Mutations in a minibinder against a pyridoxamine 5'-phosphate oxidase family protein

A phenylalanine on a β-strand, flanked by a leucine-bearing helix and a loop, marked the site on this Flavobacteriaceae protein of the pyridoxamine 5'-phosphate oxidase family. All structures and binding changes described here were computed, not measured.

Target sequence: MPKYLSKVECLKEIKREYVAKLGYISKESPFIVPITYFYDEKENSIIAFSTFGHKIESMREKAAVCLYLDKIVSVKEWKTILIHGEYEELDKIDHEFYLEKLGQGVKDILNIKDQKNTREMEEFSNVKFLKGDPIVFQIKIWDITGRFMG

Starting 73-residue binder: GSSSSSESRREARESVEQLEQLVADHPDGDYSEDDVSQALEYAFVAFNLAANNGDLDVLRRLGEALAKYFKSR

This is the structural model for those sequences.
Amino acid sequence: MPKYLSKVECLKEIKREYVAKLGYISKESPFIVPITYFYDEKENSIIAFSTFGHKIESMREKAAVCLYLDKIVSVKEWKTILIHGEYEELDKIDHEFYLEKLGQGVKDILNIKDQKNTREMEEFSNVKFLKGDPIVFQIKIWDITGRFMG
Amino acid sequence: GSSSSSESRREARESVEQLEQLVADHPDGDYSEDDVSQALEYAFVAFNLAANNGDLDVLRRLGEALAKYFKSR
Repeated sequence: MPKYLSKVECLKEIKREYVAKLGYISKESPFIVPITYFYDEKENSIIAFSTFGHKIESMREKAAVCLYLDKIVSVKEWKTILIHGEYEELDKIDHEFYLEKLGQGVKDILNIKDQKNTREMEEFSNVKFLKGDPIVFQIKIWDITGRFMG
Repeated sequence: GSSSSSESRREARESVEQLEQLVADHPDGDYSEDDVSQALEYAFVAFNLAANNGDLDVLRRLGEALAKYFKSR
């Protein structure tokens, strides 16, 4: 029978992952796309970036979003996490501030992944970072629900 | 397919190499605003691709390059 993850357990999985599925609303229709991210523990938020496009335009209009992660090994062993949150664009932040946040995010990911080697790649290379001004945003976490079996 | 994944891995390595070279070119830490902007672009491209690819070697190099950047600054 599936059980609930504690908030601490949910945040642990969020810290160890770096790809998730972002849900947003555009004109009353839901959309889901993959994003790369890192968790900012001090602000308790998800940091990600993008170039301008449909999701940025949509989230500027309606900031309520969700973020979904899973790890499914088998029908008897899996975890899922659903985050409800709010898009907030990080405006006018110094480029060195972004570099510092990114450096810390990379360090955190490496500390976790070095203890657990290679995970099989989910091919989510749909997002290409093109030259131009990056839009850096956060998802302020309102609610986290996690479930698991195994 | 797999060729697309191979190109993405190559691009991630190239981006972190460009960041490493930028840091090496500034041993006194005298980065211009254009240099900082370029470092940000290289770092974000490397992060996006390597994180998406699960390329821990590139992520490790990225972390080291950023550490050197801030040490020289």

The binder faced the target with its second and third helices. Each round mutated the running best, initially the starting design. Mutated positions always belong to the binder.

Round 1. F47I replaced a helix 2 phenylalanine lying against target Tyr37, Phe38, Leu102, Val106 and Ile109. The variant was expected to fall far short of the running best in binding. No reliable pose emerged, suggesting that isoleucine could not fill the ring's hydrophobic pocket.

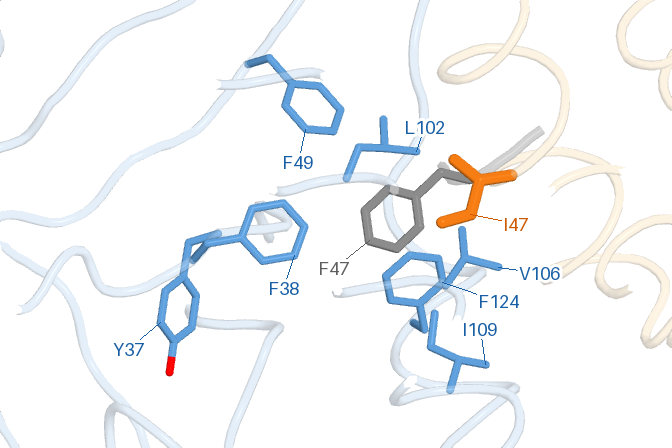
F47I near target Phe38, Leu102 and Val106, with the old side chain gray, the new one orange and the target's residues blue. Dashes in these pictures mark polar contacts in a single prediction; the discussion ignores those that don't recur across predictions.

Round 2. L62N changed a helix 3 leucine resting on target Val106. It appeared to compromise predicted binding. Asparagine only grazed Val106, although binder Leu59 now reached it; a polar amide probably suited this nonpolar surface poorly.

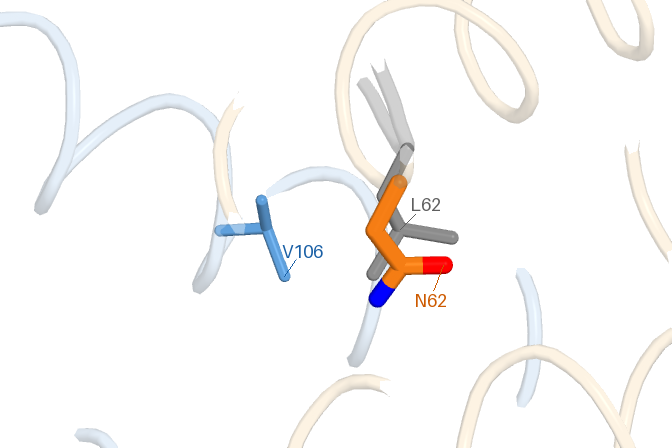
L62N beside target Val106.

Round 3. L40N+R60H altered Leu40 in helix 2, which touched target His95, Tyr98 and Leu99, and Arg60 in helix 3, which touched target Leu110 and paired with Asp114. The modelled outcome was a loss. Asn40 gave up Tyr98, His60 traded the salt bridge for a hydrogen bond, and binder Ser37 lost its bond to His95. Either mutation could have been responsible.

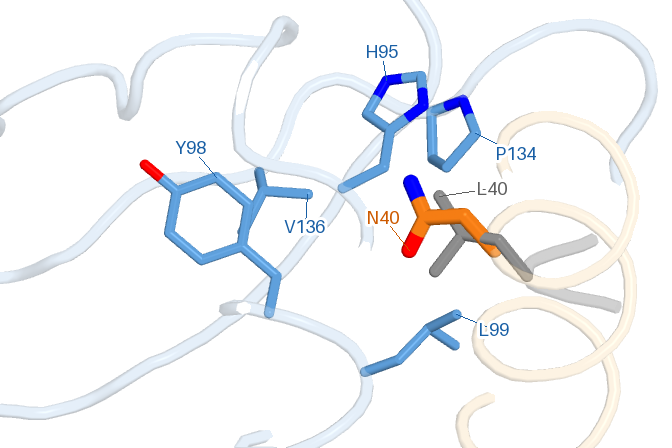
L40N with target His95, Tyr98 and Leu99.

Round 4. E41R reversed the charge of a helix 2 residue that brushed target Lys131 and Gly132. Predicted affinity showed no real departure from the running best, which was retained. Arginine hydrogen-bonded to the Gly132 backbone, evidently too little to matter here.

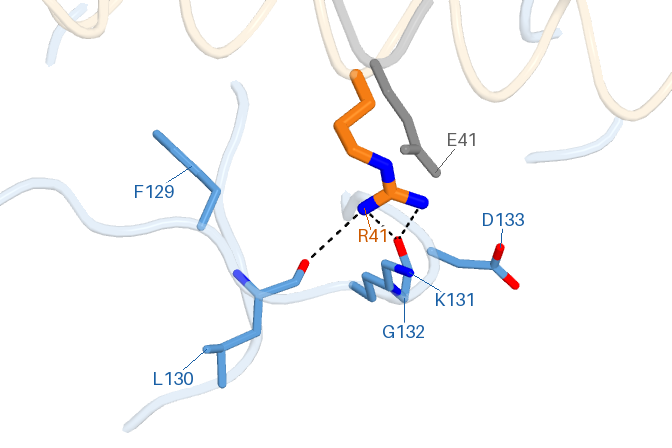
E41R beside target Lys131, Gly132 and Asp133.

Round 5. F44L replaced a helix 2 ring contacting target Phe49, Leu102, Pro134 and Val136. The variant was modelled to associate about as readily as the running best and was not kept. Leucine held all but Val136, so an aromatic ring seemed dispensable.

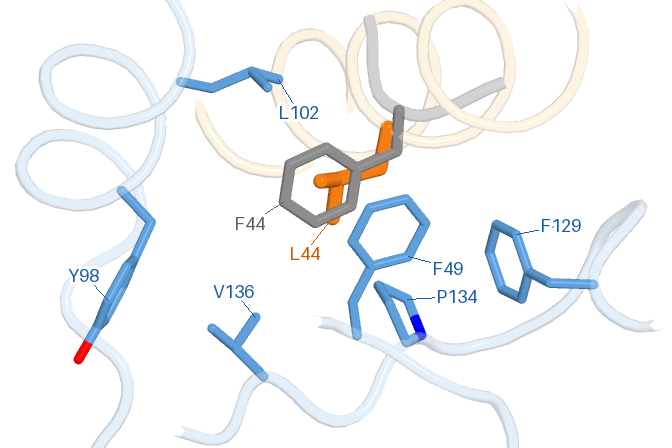
F44L among target Phe49, Leu102, Pro134 and Val136.

Round 6. A51L+L62V changed Ala51 in helix 2, against target Tyr18, and Leu62, against target Val106. The variant was expected to surpass the running best in binding, and succeeded it. Leu51 additionally reached target Thr36 and Ile109, while Val62 skimmed Val106 and binder Leu59 settled against it. Binder Phe44 lost Leu102 and Val136, and Phe47 lost target Tyr37. The larger Leu51 may have filled spare room, but neither mutation was tested alone.

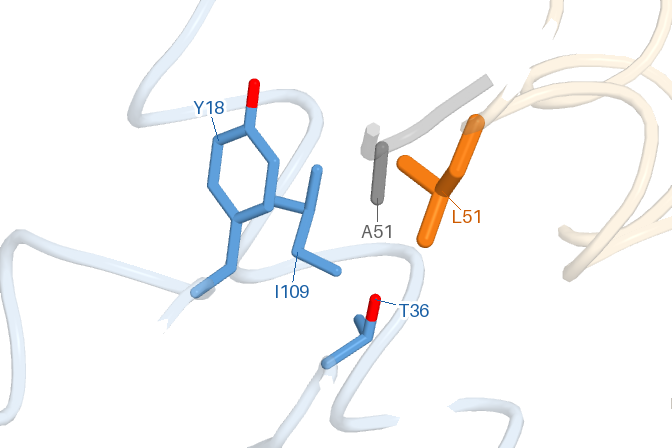
A51L with target Tyr18, Thr36 and Ile109.

Round 7. L40K+F70P replaced Leu40, on target His95, Tyr98 and Leu99, and Phe70 in helix 3, on target Glu96, Leu99 and Glu100. Predicted binding appeared severely compromised. The binder could not be placed with confidence; burying a charge and putting proline in a helix were both plausible causes.

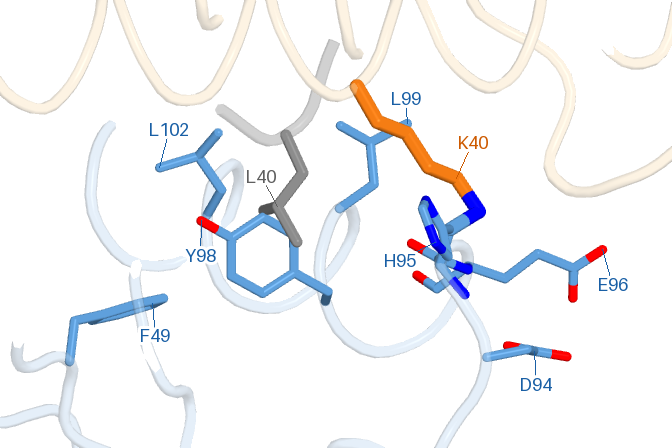
L40K near target His95, Tyr98 and Leu99.

Round 8. F44Q altered a ring that by then touched target Phe49, Ser50 and Pro134. The computed outcome was an improvement, and it was carried forward. Glutamine contacted target Phe49, Tyr98 and Phe129 and hydrogen-bonded to Tyr98, while binder Asn48 regained a bond to target Thr36. A flexible amide seemed to combine packing with a polar interaction unavailable to phenylalanine or leucine.

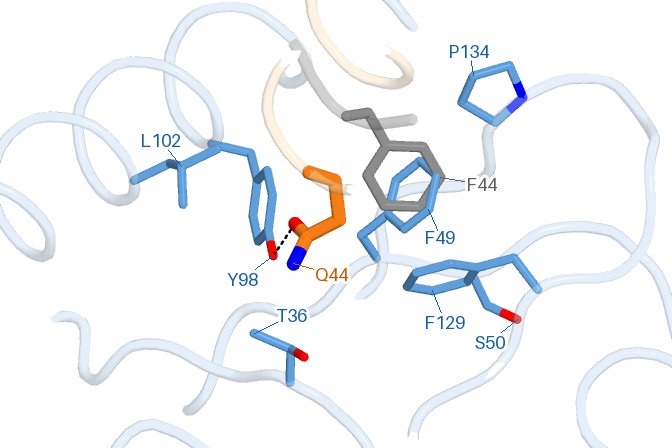
F44Q among target Phe49, Tyr98 and Phe129.

Round 9. N48E replaced the helix 2 asparagine hydrogen-bonded to target Thr36. Predicted affinity declined steeply from the running best. No dependable pose was found, perhaps because a longer, charged side chain fitted badly among the target's nearby phenylalanines.

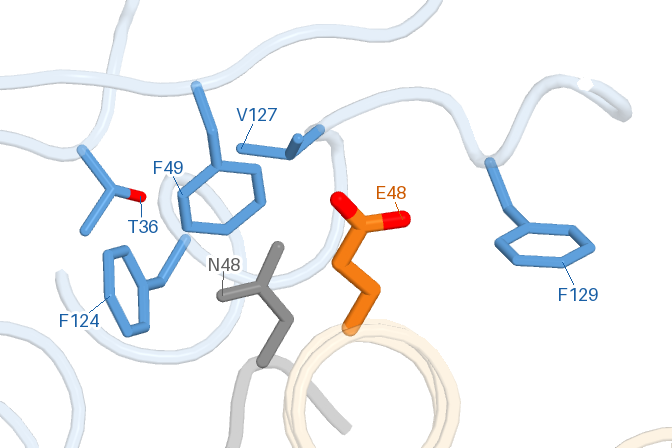
N48E near target Thr36, Phe49 and Phe124.

Round 10. Q44H+N52K changed Gln44, with its aromatic contacts and bond to target Tyr98, and Asn52 in helix 2, against target Ser125. The variant was modelled to associate far less readily. His44 kept Phe49 and the hydrogen bond but no longer packed against Tyr98 or Phe129; Lys52 still touched Ser125. Lost packing or the added charge may have been responsible.

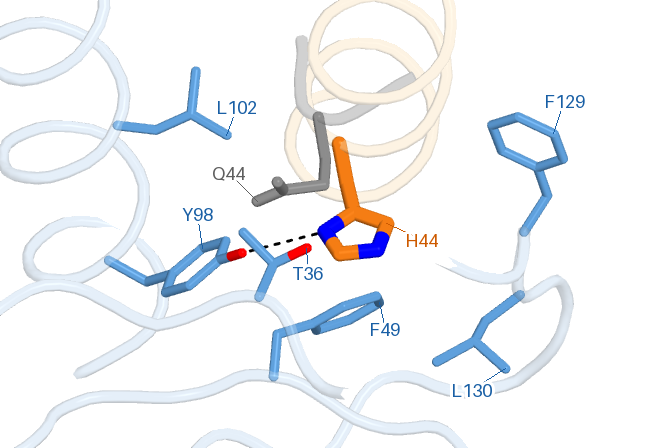
Q44H with target Phe49, Tyr98 and Phe129.

Round 11. L66W enlarged a helix 3 residue resting on target Leu102. The variant was expected to bind much more weakly than the running best. Its placement was uncertain, and the indole was probably too bulky to lie against the target helix.

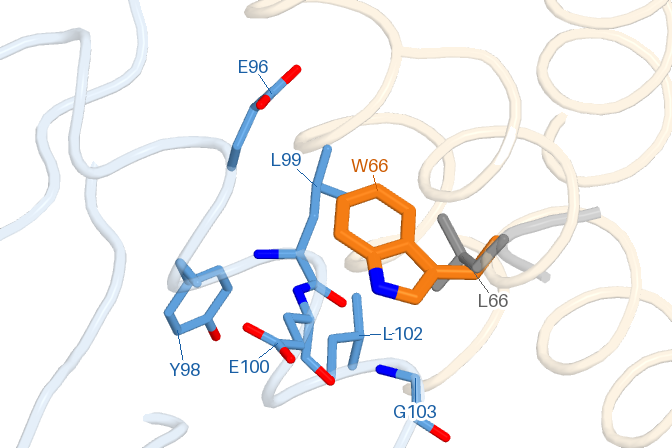
L66W overlaid on the earlier pose, near target Leu99, Leu102 and Gly103.

Round 12. L59F replaced a helix 3 leucine lightly touching target Val106, Ile109 and Leu110. It appeared to damage predicted binding heavily. No convincing complex formed, suggesting that light contact did not imply room for a rigid ring.

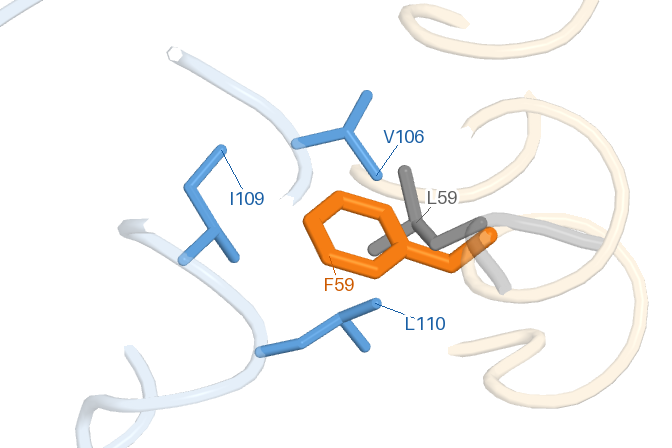
L59F overlaid on the earlier pose, near target Val106, Ile109 and Leu110.

Round 13. A43L+L66Y enlarged Ala43 in helix 2, which grazed target Leu99 and Leu102, and Leu66, on Leu102. The modelled outcome was a large loss, with no trustworthy pose. Either side chain could have crowded the target helix.

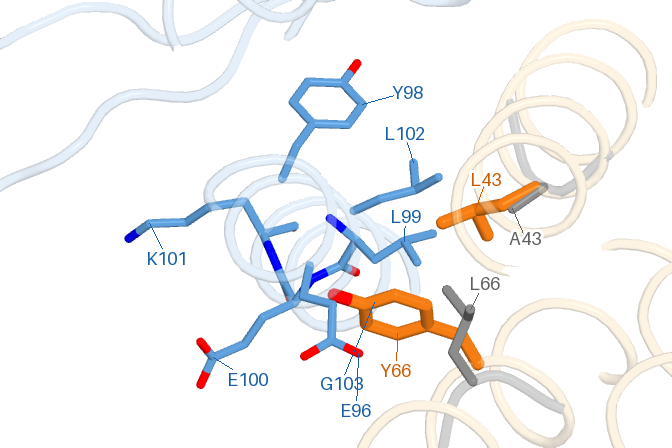
A43L+L66Y overlaid on the earlier pose, near target Leu99 and Leu102.

Round 14. E41R was tried again, with Glu41 now lacking any stable target contact. Predicted affinity improved, and the variant became the running best. Arginine lay against target Phe129, Leu130 and Pro134, bonded to the Gly132 backbone and formed a salt bridge with Asp133. Binder Glu33 paired with target Lys92 and binder Tyr42 met Leu130, while binder Val36 and Ser37 left His95. The mutations adopted since round 4 may have positioned arginine to engage this loop fully.

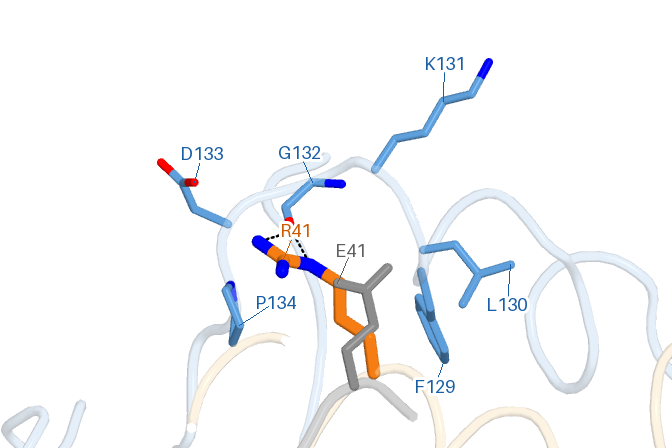
E41R with target Phe129, Leu130, Gly132, Asp133 and Pro134.

Round 15. E33D shortened the helix 2 acid paired with target Lys92. The variant was modelled to associate about as readily, and Glu33 was retained. Aspartate preserved the salt bridge, so charge seemed to matter more than length.

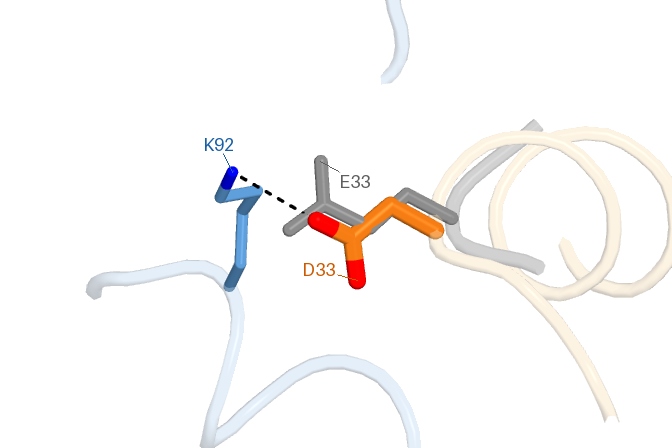
E33D beside target Lys92.

Round 16. Q44F+L49T changed Gln44, still bonded to target Tyr98, and binder Leu49 in helix 2, which had no consistent target contact. Binding was expected to fall far below that of the running best. The binder shifted: Phe44 kept only target Phe49, Thr49 made no lasting contact, and the Glu33 salt bridge broke. Losing the amide probably contributed, although threonine may also have unsettled the helix.

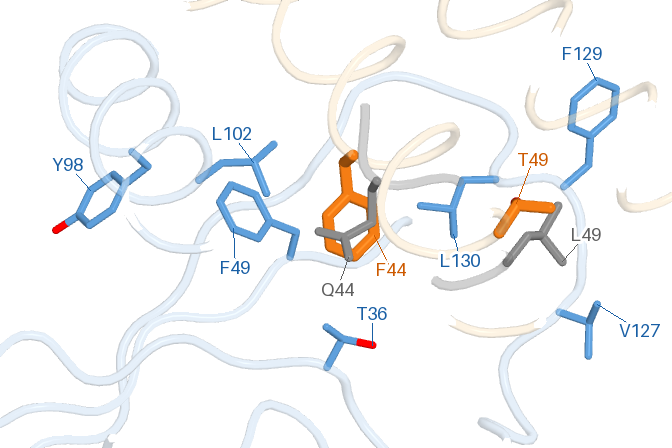
Q44F+L49T near target Phe49, Tyr98 and Phe129.

Round 17. L40H+R73K replaced Leu40, now enclosed by target Phe49, His95, Tyr98, Leu99, Pro134 and Val136, and the terminal Arg73, paired with target Glu96. Predicted binding appeared greatly weakened, and no pose was reliable. Since lysine preserved the charge, a polar ring in the leucine's pocket was the likelier, though unproven, cause.

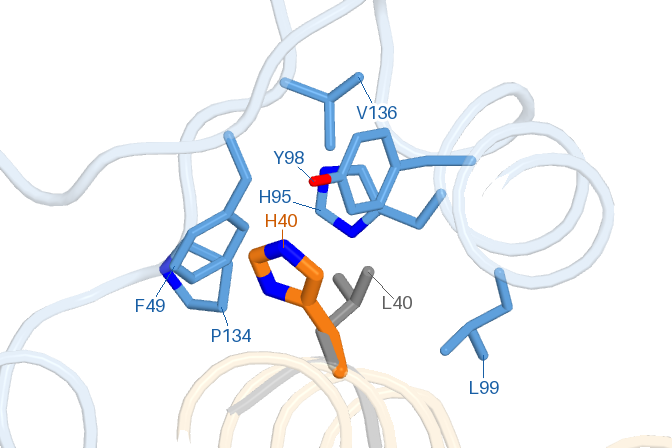
L40H overlaid on the earlier pose, among target Phe49, Tyr98, Leu99 and Val136.

Round 18. A43V enlarged the alanine just touching target Leu99 and Leu102. The computed outcome was a large loss. Valine pressed on both leucines, but the binder moved, parting Leu40 from target Phe49 and Glu33 from target Lys92. The extra bulk seemingly displaced the helix.

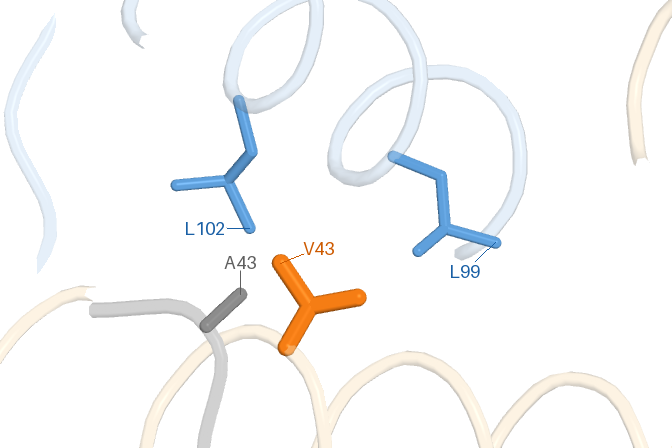
A43V beside target Leu99 and Leu102.

The best design overall came from round 14 and carried E41R+F44Q+A51L+L62V. It was predicted to bind far better than the starting design, with a confidently modelled interface.

Final sequence: GSSSSSESRREARESVEQLEQLVADHPDGDYSEDDVSQALRYAQVAFNLALNNGDLDVLRRVGEALAKYFKSR

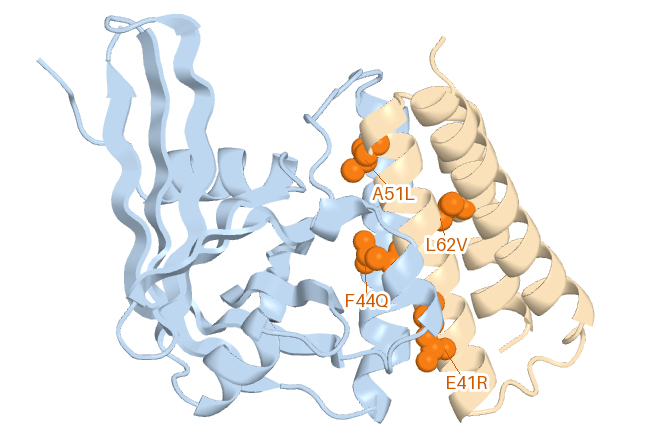
The final complex, with the target pale blue, the binder pale orange and side chains differing from the start as orange spheres.

The predictions favored a closely fitted hydrophobic core: binder Phe47 against target Phe38, Leu102, Val106 and Ile109, leucines at 59 and 66 along the same target helix, and a small alanine at 43. Leu40 and Phe70 covered target Leu99, while Leu51 and Val62 were favored as a pair; these positions were judged only through combined mutations, apart from the loss with asparagine at 62.

Polar side chains were favored where they had partners: Gln44 with target Tyr98, Asn48 with target Thr36, Arg41 with target Gly132 and Asp133, and either acid at 33 with target Lys92. Binder Tyr69 and Arg73 engaged target Glu96.

The predictions argued against added bulk at 43, aromatic rings at 59 or 66, isoleucine at 47 and glutamate at 48. Every variant with a polar residue at 40 also fared worse, although each carried a second mutation.